Designing a minibinder against a Rhodospirillaceae Nudix hydrolase domain-containing protein

The starting design was a 77-residue helical minibinder that lay across the N-terminal tail of the target, a Nudix hydrolase domain-containing protein from Rhodospirillaceae, and the surface beside that tail. All structures here came from modelling, and every effect on binding was predicted by evaluating those models rather than measured.

Target sequence: MFEKNKALLQVAAIPFKYENDCLKILLLTTRKKRKWIVPKGWPVDGLSFNESAKKEAMEEAGVSGSISKAPIGDFIHNKTISRGQKTPCKVITYSLLVTDQLLDWDERKERSRRWCSISEAAERVSNQGLSKMLRIISDDPSILSRLTEK

Starting binder: QTFWELINEDADLYLEAGKQLFLYPEKQPENLSELMAMLRKLARKAGESEDEVNIAFGEVAYEGLKAAEAELAAANQ

The predicted pose of the binder on its target:
């Protein structure tokens, strides 16, 4: 039933907002390779998965708001761990309706952020699974708001 | 007896624990703590590391998510 696949688990948030009735998604760059991604990290001891993802969004991208109670999707990415070994990570993903954006945040000097249309975001991200999720959302944008706690 | 064999002797218990994480999001911090304690107890019996616990945690949580999604989809029929 349970197989040893050496997969680890991470959580992510897709931050979104409506700007002049246009839906926008926030991407940010990775620190070293400057690849486009969404806020993501390890589950935090003492927090639920959605609150962990919300915390990563504030630290990495300087945004906060209403995080969904349930995941909106998941994707796989290969994480380099100790000594160059790679392991798959299953990334459980939530939506974050952004209500506040800071000019000064923890990782401001290390990362860029960019508000994109969904289709632009799907083109920009390097992770194939995340790109596929964004294309699914592009076909049905209500996925972002349907599960977000008001 | 291996760590994974111990988990799979009680596979229904671990699947239910993973499913509860997503069916009851308000209780997720407590349910996460309980799942980790269960896995660490088995890891101690099997002589496994915290790294192996984290892998098992990811598998149980992910399979629990898929089970919870299926249960919620069935409930909306």
């Amino acid at each position: 039933m349970f197989e040893k696949n050496k997969a680890l688990l991470q959580v992510a948030a897709i931050p979104f907002k409506y700007e002049n009735d246009c839906l926008k998604i926030l991407l940010l760059t990775t620190r070293k390779k400057r690849k486009w991604i969404v806020p993501k990290g390890w589950p935090v001891d003492g927090l639920s998965f959605n609150e962990s993802a919300k915390k990563e969004a504030m630290e990495e991208a300087g945004v906060s708001g209403s995080i969904s109670k349930a995941p909106i999707g998941d994707f796989i990415h290969n994480k380099t761990i100790s000594r160059g070994q790679k392991t798959p990570c299953k990334v459980i993903t939530y939506s974050l309706l952004v209500t506040d954006q800071l000019l000064d945040w923890d990782e401001r000097k290390e990362r860029s952020r960019r508000w994109c249309s969904i289709s632009e975001a799907a083109e920009r991200v390097s992770n194939q699974g995340l790109s596929k999720m964004l294309r699914i959302i592009s076909d049905d944008p209500s996925i972002l708001s349907r599960l977000t706690e008001k | 007896q291996t760590f994974w064999e111990l988990i799979n002797e009680d596979a229904d218990l671990y699947l239910e624990a993973g499913k509860q994480l997503f069916l009851y999001p308000e209780k997720q911090p407590e349910n996460l703590s309980e799942l980790m304690a269960m896995l660490r107890k088995l890891a101690r019996k099997a002589g496994e590391s915290e790294d192996e616990v984290n892998i098992a945690f990811g598998e149980v949580a992910y399979e629990g998510l898929k089970a919870a999604e299926a249960e919620l989809a069935a409930a909306n029929q």

The binder's W4, I7, N8, A11, Y14, L15, V60 and E63, from helices 1, 2 and 4, surrounded the target's F2. Binder residues F22, Q28, L32 and F57 gathered around the target's F49, while helix 4 also reached the target's P71, D74, K90 and I92. Each candidate was compared with the parent sequence, meaning the best design up to that point.

1. S33R replaced a serine in helix 3 that had no consistent contact with the target. The mutation was predicted to impair binding. The arginine found no steady partner either, so the contacts did not explain the loss. The parent sequence was kept.

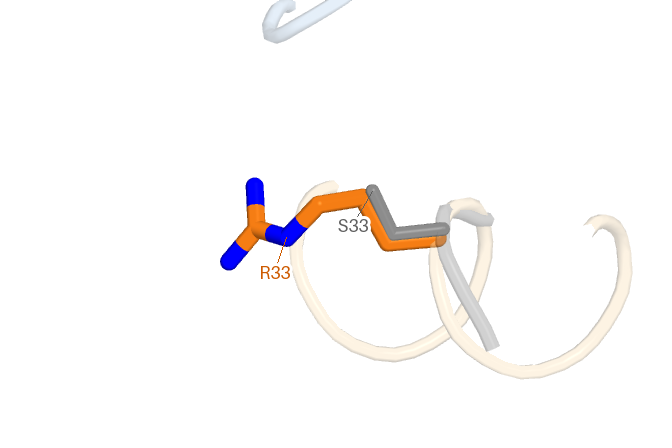
Binder mutation S33R, with no target residue near enough to draw; close-ups show the old side chain in gray, the new one in orange and target residues in blue. Dashes in these pictures mark polar contacts in a single prediction; only those that persist from model to model count as bonds in the text.

2. M36F changed another helix 3 residue that made no lasting target contact. This candidate underperformed badly in silico and was dropped. The phenylalanine did not engage the target, and the contacts offered no reason for so large an effect.

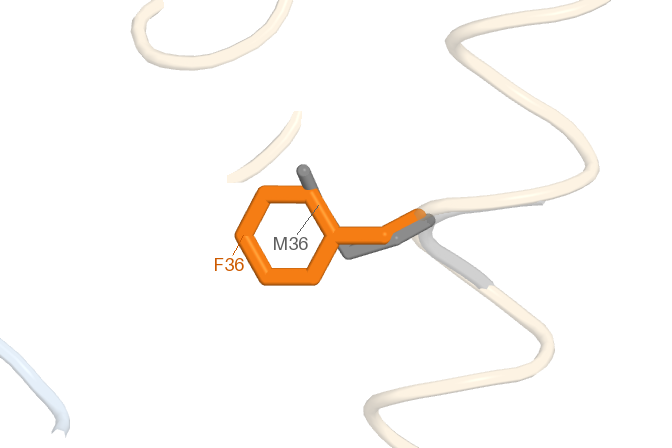
Binder mutation M36F, with no target residue within drawing range.

3. Y62D exchanged a helix 4 tyrosine that hydrogen-bonded to the target's D74 and rested against both D74 and K90. It was predicted to be deleterious. The aspartate touched only the target's A7, and the binder's F22 lost the target's I92. A short acid probably could not cover the same surface as the ring, and it would be a poor partner for D74. The tyrosine stayed.

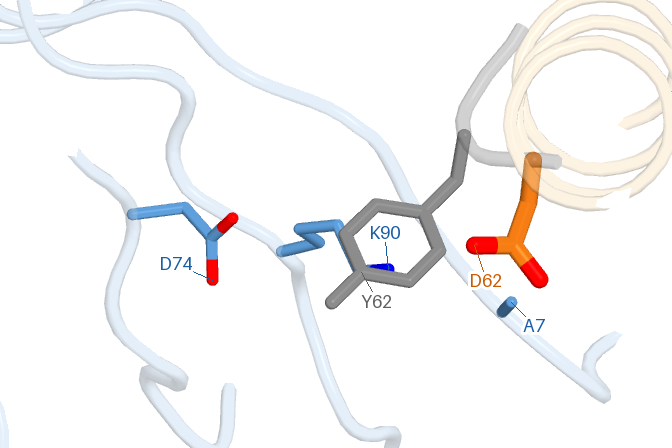
Binder mutation Y62D with target residues A7, D74 and K90.

4. N54D, I55K and L65A came together in helix 4. In the parent sequence, N54 grazed the target's L8, I55 lay against its K6, and L65 covered its P71 and I92. The combination was predicted to impair binding severely and was discarded. The binder could not be placed with confidence, leaving no new contacts to interpret. Giving up two hydrophobic side chains may have mattered, but no single mutation could be blamed.

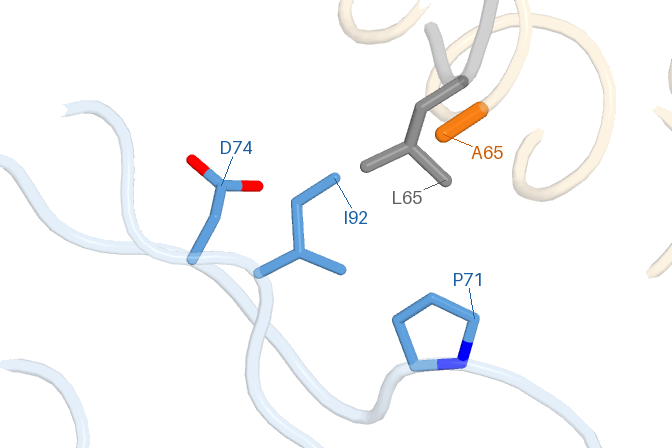
Binder mutation L65A, with the variant overlaid on the earlier design's pose, beside target residues P71, D74 and I92.

5. A11S, P29A and L32S altered residues that touched the target's F2, S48 and F49, respectively. This candidate outperformed the parent sequence in silico, and all three mutations were carried forward. S11 met the target's M1 as well as F2, A29 sat on its L47, and S32 only brushed its L47 and F49. Elsewhere, the binder's N54 and I55 gained the target's W42, and the binder's G58 formed a backbone-to-backbone hydrogen bond with the target's L9. A few contacts with the target's E3, K4 and I92 disappeared. Smaller side chains in helix 3 may have let the binder settle differently, though the credit could not be divided among the three.

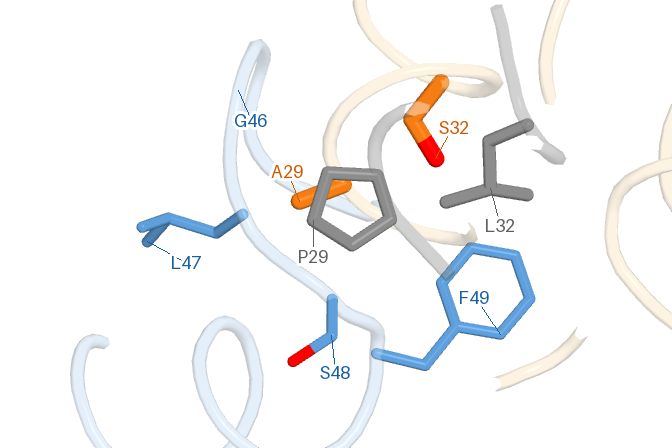
Binder mutations P29A and L32S with target residues G46, L47, S48 and F49.

6. N8I, A29I and L65N were tested as a set. N8 had touched the target's F2 and hydrogen-bonded to its backbone, A29 had contacted the target's L47, and L65 by now leaned on the target's K90. The set was predicted to be neutral and was not adopted. I8 had no steady partner, I29 spread over the target's G46, L47 and S48, and N65 touched its L9 and hydrogen-bonded to its K90. The binder's I7 and E59 also lost the target's F2. Losses at the tail may have offset gains elsewhere.

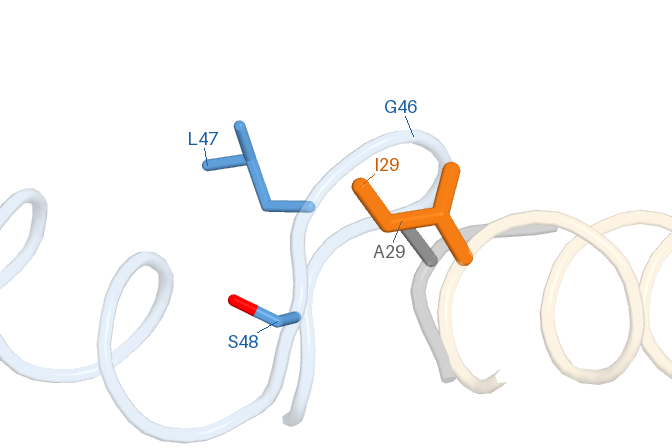
Binder mutation A29I with target residues G46, L47 and S48.

7. E63K reversed the charge of a helix 4 glutamate that lay against the target's F2 and formed a salt bridge with its K6. Binding was predicted to suffer, so the glutamate remained. The lysine kept F2 and hydrogen-bonded to the backbone of the target's M1, but the salt bridge was gone and the pose shifted. The binder's S33 and M36 lost the target's D45, and F22 traded the target's L9 for P71 and I92. A positive charge was probably unwelcome beside the target's lysine-rich tail.

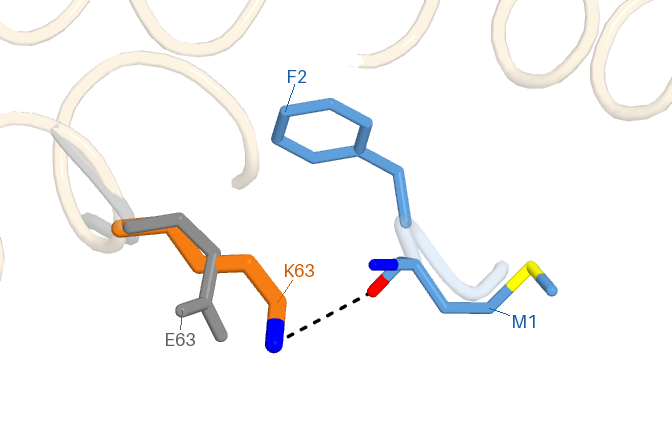
Binder mutation E63K, with the old binder overlaid on the new pose, beside target residues M1 and F2.

8. Y62F removed just the hydroxyl from the tyrosine, which in this parent sequence contacted the target's A7, L8 and K90. The mutation was predicted to be strongly deleterious and was set aside. The phenylalanine retained only K90, while the binder's N54 and I55 lost the target's W42, and F22 lost the target's L9. Taken with Y62D, this suggested that the site favored the whole tyrosine, both ring and polar tip. Y62 showed no hydrogen bond to the target in this parent sequence, however, so the hydroxyl's role was unclear.

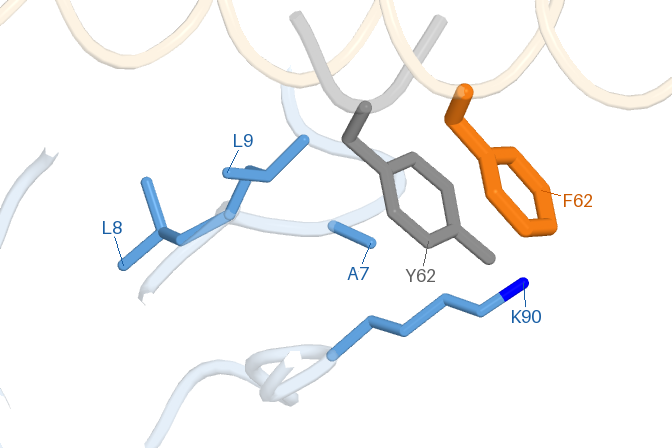
Binder mutation Y62F with target residues A7, L8, L9 and K90.

9. S32N, N54I and E63D changed a serine that skimmed the target's L47 and F49, an asparagine resting on its W42, and the glutamate that touched its F2 and paired with its K6. In silico, this candidate underperformed by a wide margin, and the parent sequence stood. No reliable pose emerged. A shorter acid might have struggled to reach K6, but either of the other mutations could equally have been responsible.

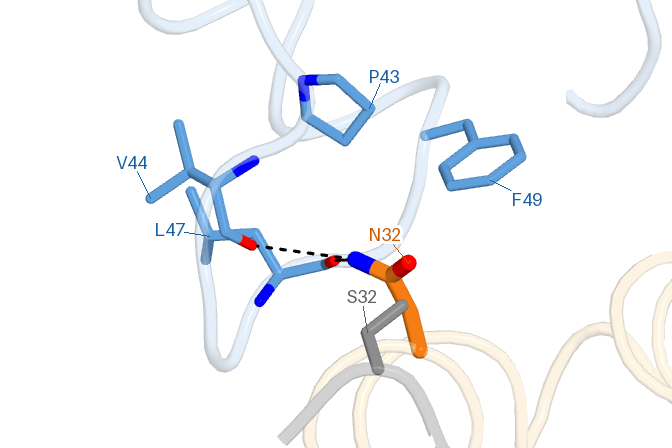
Binder mutation S32N with target residues P43, V44, L47 and F49.

10. L15Y substituted a helix 2 leucine that contacted the target's F2. It was predicted to improve binding and joined the parent sequence. The tyrosine kept F2, extended onto the target's M1 and hydrogen-bonded to the M1 backbone. The binder's N8 also gained M1, E59 bonded to the backbone of the target's N5, and L65 reached the target's L9. An exposed tail offers both greasy side chains and free backbone groups, and tyrosine likely suited it by engaging both.

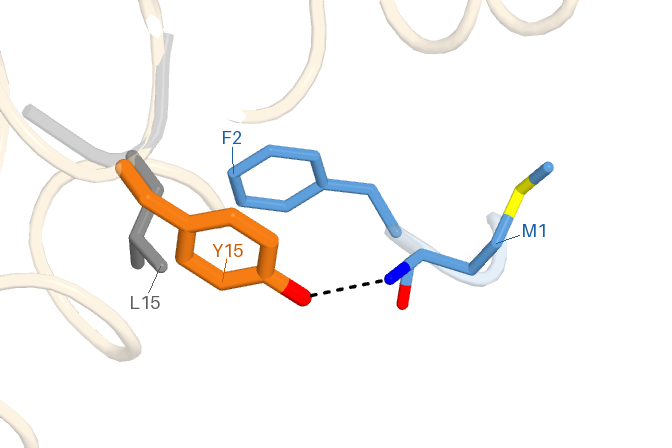
Binder mutation L15Y with target residues M1 and F2.

11. M36F was tried again, this time with the methionine lying against the target's D45. The mutation was predicted to be beneficial and was retained. The ring stretched along the target's P43, V44 and D45, although the binder's S33 lost its hydrogen bond to D45. The same mutation had fared far worse in candidate 2, when position 36 had no steady target contact. The intervening mutations had apparently brought this loop within reach, giving a broad, flat side chain something to cover.

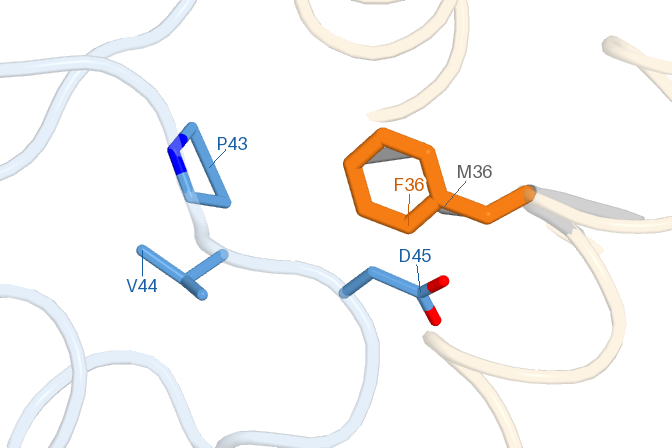
Binder mutation M36F with target residues P43, V44 and D45.

12. A29V enlarged the alanine that sat on the target's L47. Predicted binding was essentially unchanged, and the alanine stayed. Like the earlier isoleucine, valine spanned the target's G46, L47 and S48. The binder's S33 regained its bond to the target's D45, but the binder's Y15, Q28 and F36 lost packing against the target's M1, S48 and P43, respectively. The extra bulk seemed to redistribute contact with no net benefit.

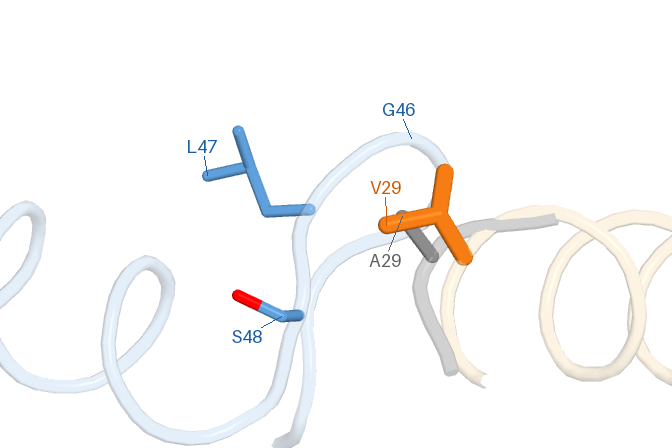
Binder mutation A29V with target residues G46, L47 and S48.

13. N8D put a charge on the helix 1 residue that touched the target's M1 and F2 and hydrogen-bonded to the F2 backbone. This was predicted to be neutral, leaving the parent sequence as it was. Aspartate preserved the hydrogen bond and the M1 contact but no longer packed against F2. Its similar shape and ability to accept a hydrogen bond probably made it an adequate substitute.

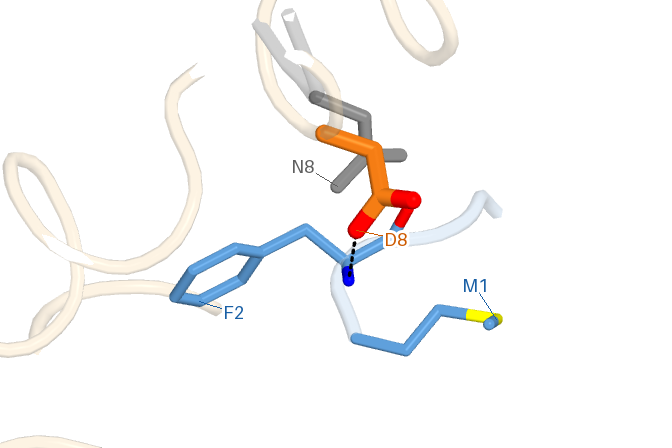
Binder mutation N8D with target residues M1 and F2.

14. R40K swapped a helix 3 arginine that formed a salt bridge with the target's D45. The candidate performed about as well as the parent sequence in silico and was not taken forward. Lysine made the same bridge, suggesting that either positive side chain could serve.

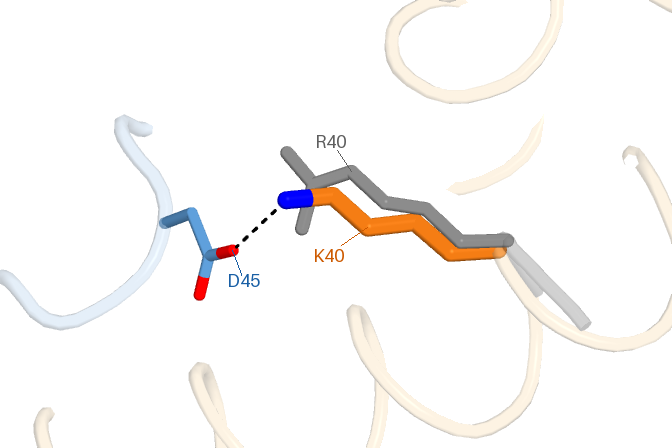
Binder mutation R40K with target residue D45.

15. I55L moved the branch point of a helix 4 side chain that rested on the target's W42. It was predicted neither to improve nor to impair binding, so isoleucine was kept. Leucine held W42 and added the target's L8. This hydrophobic patch appeared to accommodate either shape.

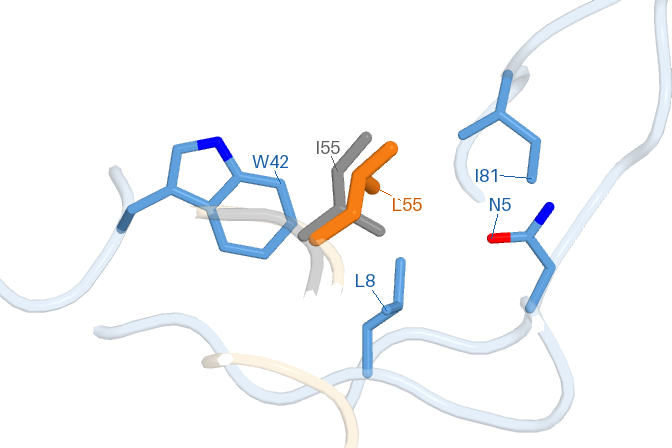
Binder mutation I55L with target residues N5, L8, W42 and I81.

16. F57M replaced a helix 4 ring that contacted the target's P43 and F49. The predicted effect was neutral, and the phenylalanine remained. Methionine reached the same two residues, so a sizeable nonpolar side chain seemed sufficient without being aromatic.

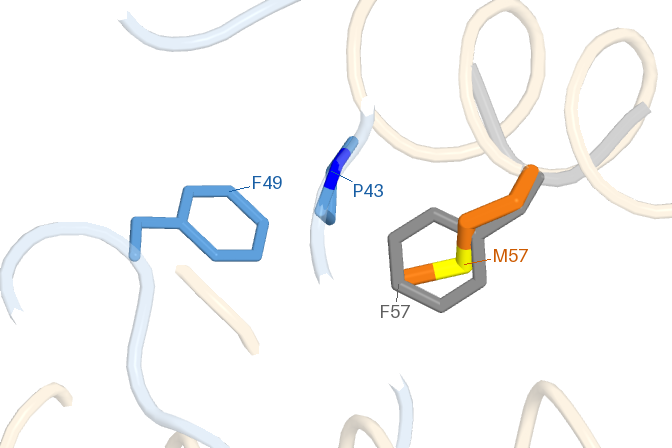
Binder mutation F57M with target residues P43 and F49.

The best design overall was candidate 11, carrying A11S, L15Y, P29A, L32S and M36F. It far outperformed the starting design in silico, and its interface was modelled with confidence.

Final binder: QTFWELINEDSDLYYEAGKQLFLYPEKQAENSSELFAMLRKLARKAGESEDEVNIAFGEVAYEGLKAAEAELAAANQ

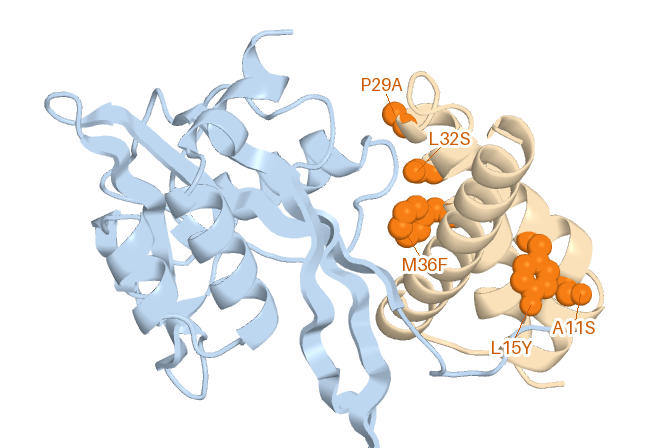
The whole final complex, with the target in pale blue, the binder in pale orange and side chains that differ from the start as orange spheres.

For this target, the predictions favored a binder that enclosed the N-terminal tail. Binder positions 4, 7, 8, 11, 14, 15, 60 and 63 cradled the target's F2, with tyrosine preferred to leucine at 15 and either asparagine or aspartate bonding to the target backbone from 8. Glutamate was preferred to lysine at 63.

Along the target's loop from W42 to S48 and its neighboring F49, the models favored phenylalanine at binder position 36, provided the loop was within reach. They accepted either positive residue at 40, isoleucine or leucine at 55, and phenylalanine or methionine at 57. The binder's F22 and Q28 also held the target's F49. Small residues at 29 and 32 belonged to a beneficial combination, and enlarging 29 brought no predicted gain. Against the target's L8 and L9 strand, the favored arrangement had the binder's G58 making a backbone hydrogen bond, with tyrosine at 62 alongside.

The predictions argued against replacing the binder's Y62, even with phenylalanine, and against lysine at 63 or bulkier residues where they had no target surface to meet. Both combinations that altered the binder's N54 also fared very poorly, which warranted caution there, although that position was never tested alone.